Student: This site on a DUF882 domain-containing protein from a Candidatus Aminicenantes bacterium mixes charged groups, oily patches and exposed backbone. How can one nanobody satisfy them all?

Target: MINDIKVSRNFKLYELESPDTHEVKIDKRMLSIIQTIRDYFQKPVIITSGYRTKEHNRAVGGVDNSYHTQGKAVDFFIKGIKPKELLRVSEYCGATGLGFYRGRHFIHIDIGKRRSWVKG

Starting nanobody: QVQLVESGGGLVQAGGSLRLSCAASGRTISTYTVGWFRQAQGKEREFVATIIGGDGITYYTNSVKGRFTISRDDATNTVYLQMNSLKPEDTAIYYCAAVEGYLSGRYPSEEYYLYWGQGTQVTVSS

Tutor: Each step is compared with the best design so far, and only predicted improvements carry forward. All structures and binding effects here are computed, not measured. Numbering is sequential along each chain, and mutations are always the binder's.

Student: In CDR3, S104 hydrogen-bonds to target E17's backbone, and Y115 grazes target H105. Is S104R+Y115D good or bad for predicted binding?

Tutor: Very bad, with no reliable pose. Arginine may be too bulky beside that backbone, though either mutation could be responsible.

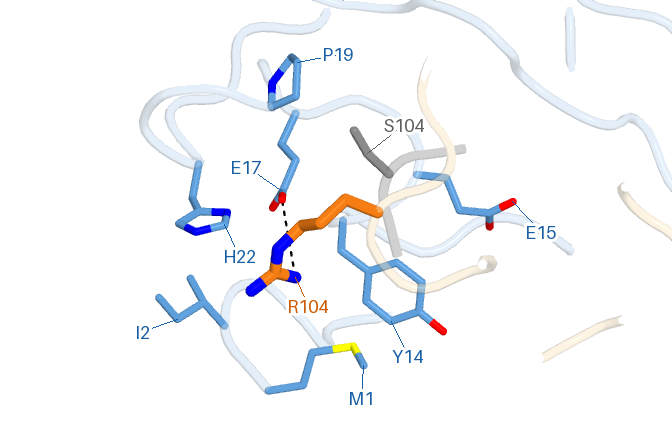
S104R is shown with the old side chain gray, the new one orange, and target residues, including E15 and E17, blue. In every panel, a dashed line is a polar contact in that particular model; the discussion ignores those that don't recur across predictions.

Student: In CDR3, Y102 rests on target P19 and S49, pairing backbones with T48, while Y112 lies against target I46. Which way does Y102L+Y112L push predicted binding?

Tutor: Downward. The target T48 and I46 contacts survive, but binder L102 moves to target H56 and V60, perhaps a poorer fit.

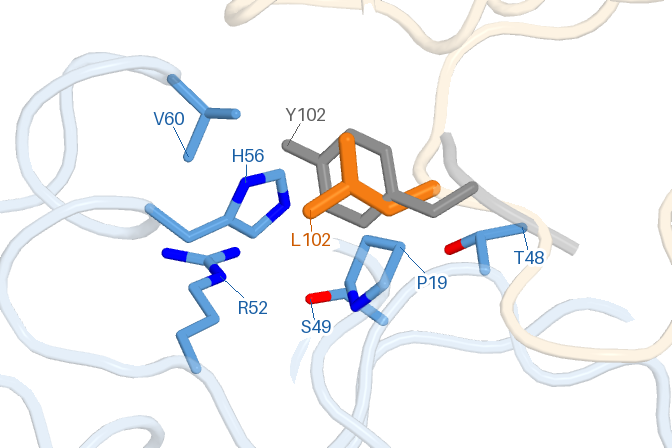
Y102L is shown with target P19, T48, S49, H56 and V60.

Student: CDR3's G105 brushes target Y14, and E111's backbone bonds to target K79. Claim: G105S+E111Y is a better predicted binder. Agree?

Tutor: Disagree; it is predicted to bind worse. Binder Y111 adds packing on target P44, I46 and K79, but S105 makes no lasting contact. Binder R106 trades its salt bridge with target E15 for M1 and I2 contacts, possibly a costly exchange.

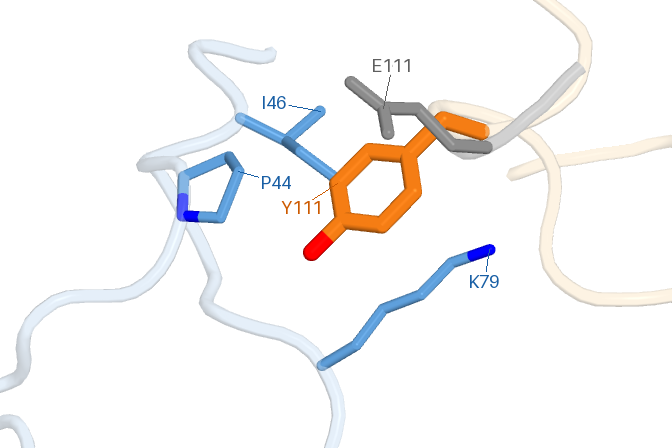
E111Y is shown with target P44, I46 and K79.

Student: CDR2's Y59 skims target P19 and H22; binder S104 and Y112 meet target E17 and I46. Is Y59F+S104N+Y112S expected to bind less well?

Tutor: Yes, weaker binding is predicted. Binder N104 and G105 gain hydrogen bonds to target backbone, while S112 loses most of its packing. Extra hydrogen bonds evidently guarantee nothing.

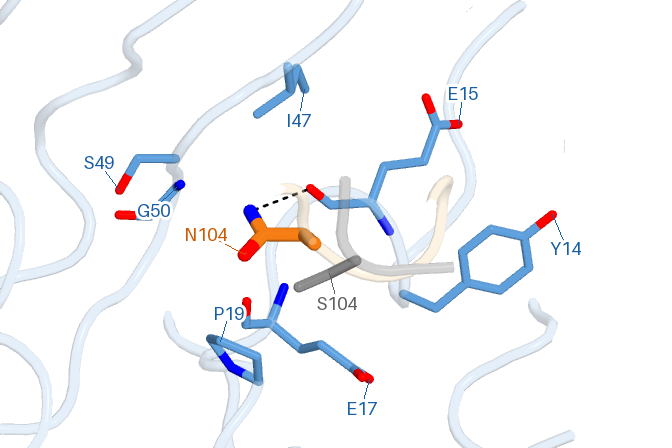
S104N is shown with target Y14, E15 and E17.

Student: Y59F+Y102V+G105T changes two lightly touching residues and the tyrosine on target P19 and S49. Good or bad for modelled binding?

Tutor: Bad. Binder V102 shifts to target V60, and the backbone bond with target T48 passes to binder L103. Branched side chains may distort this loop.

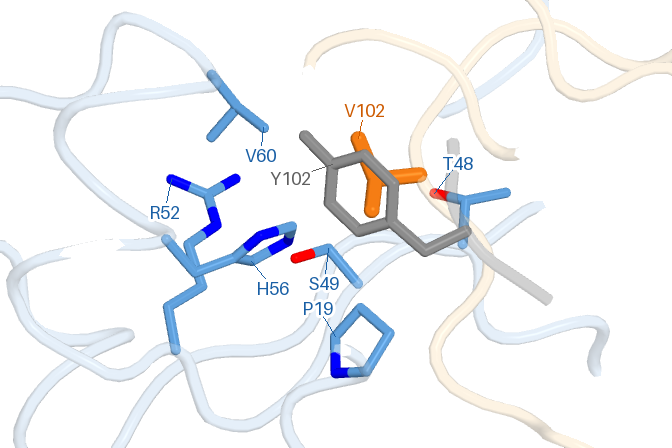
Y102V is shown with target P19, T48 and V60.

Student: CDR2's I57 covers target P19 and D20, Y102 also meets P19, and CDR3's Y113 bonds through its backbone to target K79. Where does I57A+Y102R+Y113R push predicted binding?

Tutor: Sharply downward, leaving no trustworthy pose. Stripping packing from target P19 may contribute.

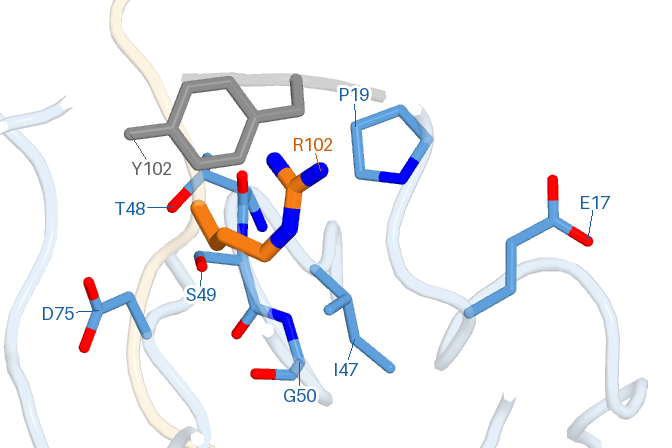
Y102R is laid onto the earlier design's pose, near target P19, T48 and S49.

Student: CDR2's I52 touches target P19, S104 holds target E17, and CDR3's L114 leans on target H105. Claim: I52W+S104H+L114E improves predicted binding.

Tutor: Disagree; it is predicted to be far worse, and the binder cannot be placed reliably. Crowding by the rings or a charge replacing leucine could explain it.

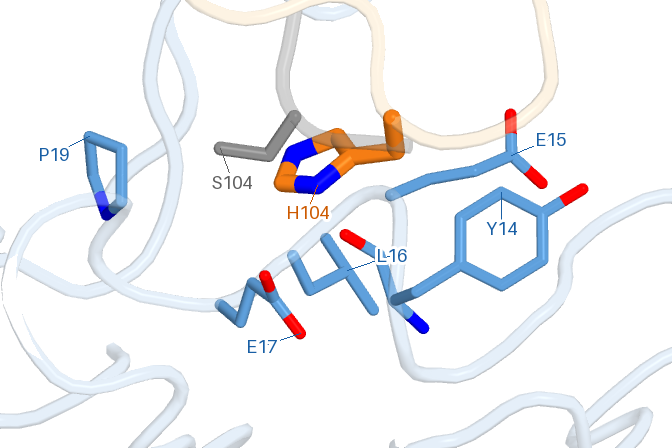
S104H is shown with target E15, L16 and E17.

Student: Y112D+L114F replaces the residues against target I46 and H105. Is poorer binding expected?

Tutor: Yes, much poorer binding is expected, with no dependable pose. Aspartate may suit the oily target I46 badly, or phenylalanine may not fit.

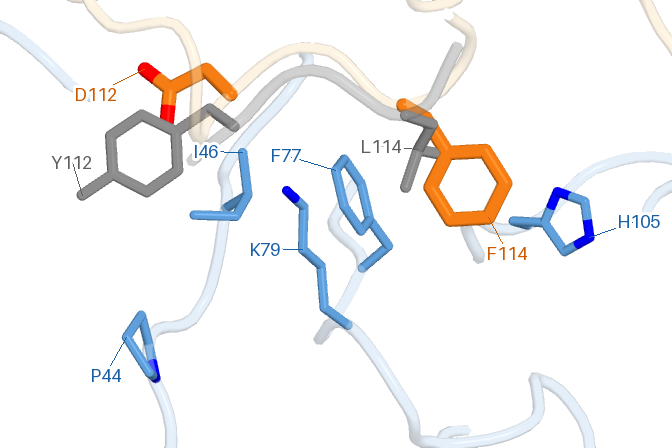
Y112D+L114F is shown with target I46, F77 and H105.

Student: CDR2's D55 bonds to target H56 but sits near the like-charged D20. Binder Y102 lies on target P19 and S49, and CDR3's P108 has no steady partner. Is D55T+Y102D+P108R predicted to be good or bad?

Tutor: Good; it becomes the best design so far. Binder D102 keeps target P19 and T48 and adds a hydrogen bond to H56. Binder T55 packs against that histidine, while R108 finds no stable contact. A short acceptor at 102 plausibly helps, though its effect isn't isolated.

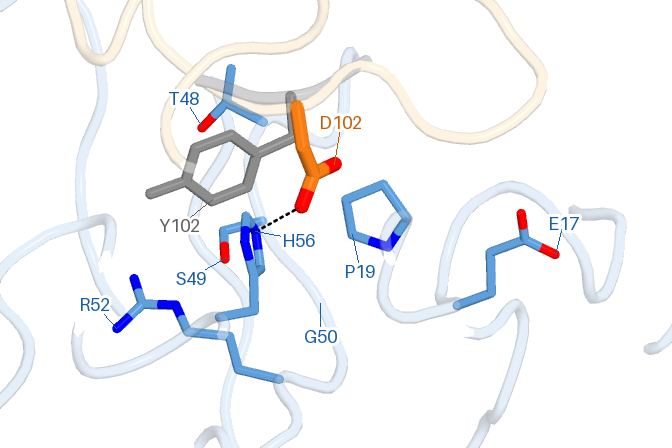
Y102D is shown with target P19, T48, S49 and H56.

Student: Binder D102 now bonds to target H56, while CDR3's L103 grazes target I46 through T48 and Y113 grazes target K79. Which way does D102S+L103G+Y113A move predicted binding?

Tutor: Downward. Binder S102 keeps its backbone bond but loses target H56 and P19. Serine may be too short, and glycine may loosen the loop.

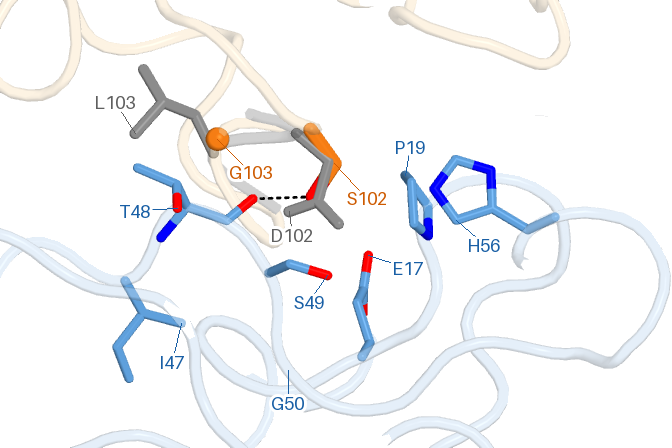
D102S+L103G is shown with target P19, T48 and H56.

Student: I52L+L114H alters the residues on target P19 and H105. Claim: it is predicted to beat the best design so far.

Tutor: Disagree; predicted binding is far worse, without a credible pose. These contacts may depend on particular nonpolar shapes.

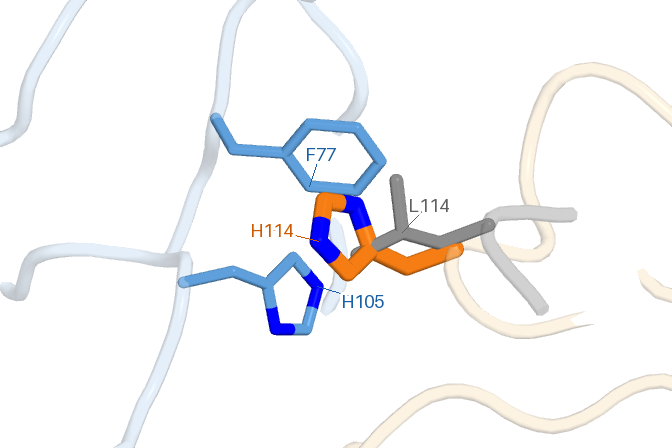
L114H is shown with target F77 and H105.

Student: CDR3's S109 has no steady contact, and Y112 still rests on target I46. Is S109D+Y112A expected to bind less well?

Tutor: No, better binding is predicted, and both mutations stay. Binder D109 only brushes target Y14, and A112 target I46 and F77. However, binder L103 and G105 gain backbone bonds with target T48 and Y14, suggesting that the loop settles more snugly.

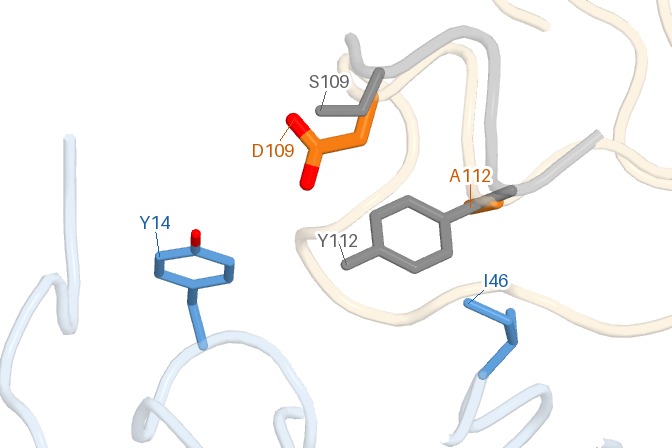
S109D+Y112A is shown with target Y14 and I46.

Student: Binder I57 covers target P19 and D20, and L114 now contacts target F77 and H105. Is I57S+L114K good or bad for computed binding?

Tutor: Very bad. Binder S57 scarcely reaches its partners, K114 keeps only target H105, and binder V99 also loses target F77. Lost nonpolar packing is the likely cost.

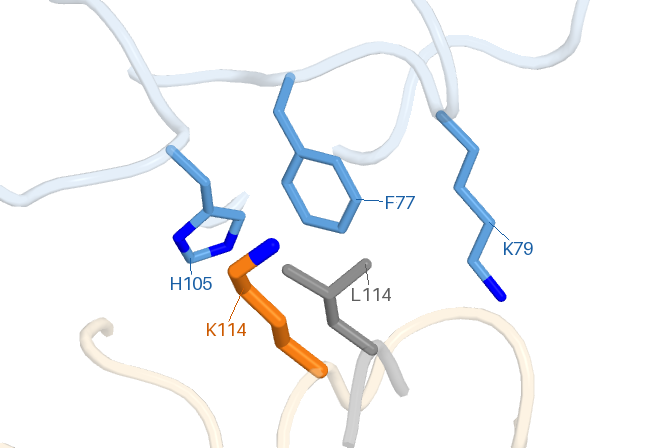
L114K is shown with target F77, K79 and H105.

Student: CDR1's R27 bonds to target G103's backbone, and binder R108 now touches target M1. Where does R27Q+R108K push predicted binding?

Tutor: Nowhere much, so neither is kept. Binder K108 still meets target M1, while Q27 loses the bond, which may therefore matter little.

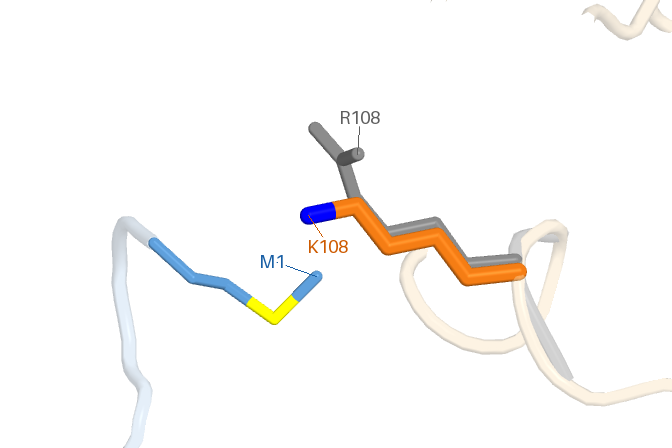
R108K is shown with target M1.

Student: CDR1's I29 has no lasting contact, and CDR2's T55 sits against target H56. Claim: I29L+T55D is a better predicted binder.

Tutor: Agree, and both carry forward. Binder D55 regains its bond to target H56 and touches A59, perhaps outweighing repulsion from D20. Binder D102 also packs against that histidine. Binder L29 still lacks a partner, so contacts don't explain any part it plays.

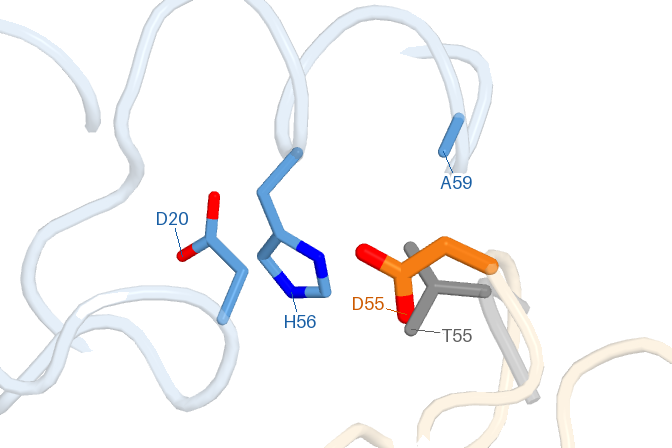
T55D is shown with target D20, H56 and A59.

Student: Binder Y59 now hydrogen-bonds to target H22 and P19's backbone, and G105 pairs backbones with target Y14. Is Y59G+G105D predicted to bind less well?

Tutor: Yes, far weaker binding is expected. Binder G59 loses those contacts, and D105 packs against target Y14 without the backbone bond, close to negative E17. Lost bonds and repulsion probably both hurt.

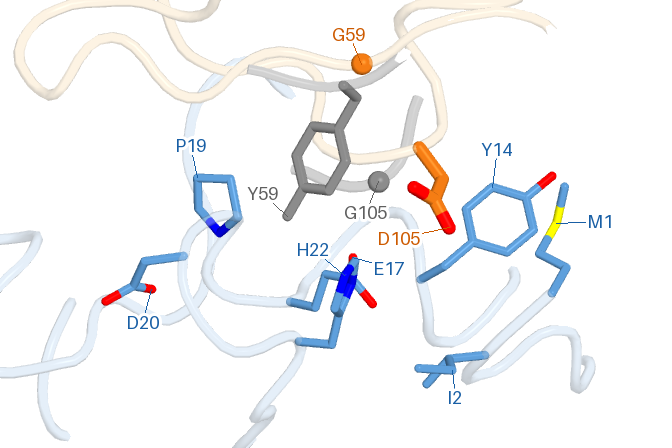
Y59G+G105D is shown with target Y14, E17, P19 and H22.

Student: Which design is best overall?

Tutor: The one carrying I29L+Y102D+P108R+S109D+Y112A. It is predicted to bind far better than the start, with a confidently modelled interface.

Final nanobody: QVQLVESGGGLVQAGGSLRLSCAASGRTLSTYTVGWFRQAQGKEREFVATIIGGDGITYYTNSVKGRFTISRDDATNTVYLQMNSLKPEDTAIYYCAAVEGDLSGRYRDEEAYLYWGQGTQVTVSS

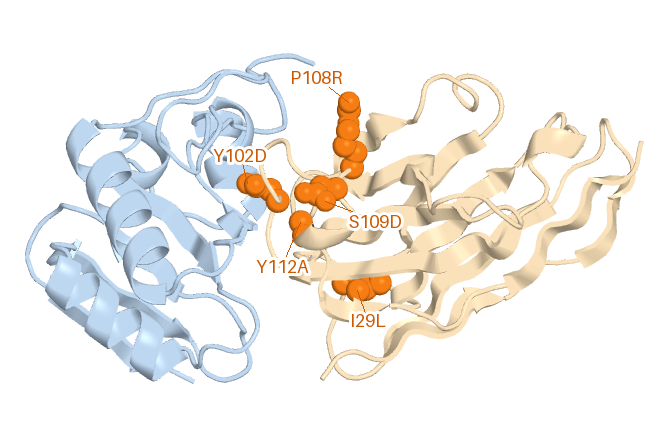
The final complex shows the target pale blue, the binder pale orange, and side chains differing from the start as orange spheres.

Student: What does this target want from a binder?

Tutor: The predictions favor a CDR3 lying along exposed backbone, with binder 102 and 103 bonding to target T48, and small S104 and G105 following target Y14 through E17. They favor aspartates at binder 55 and 102 around target H56, and alanine at 112 together with aspartate at 109.

They also favor keeping binder I52, I57 and Y59 around target P19, D20 and H22, and nonpolar V99 and L114 against target F77 and H105. Salt bridges join binder E100 to target R104 and binder R106 to target E15.

Because mutations come in groups, individual blame is uncertain, but the predictions argue against enlarging binder 104 or 105, putting leucine, valine or arginine at 102, shrinking 57 or 59, or replacing I52 or L114.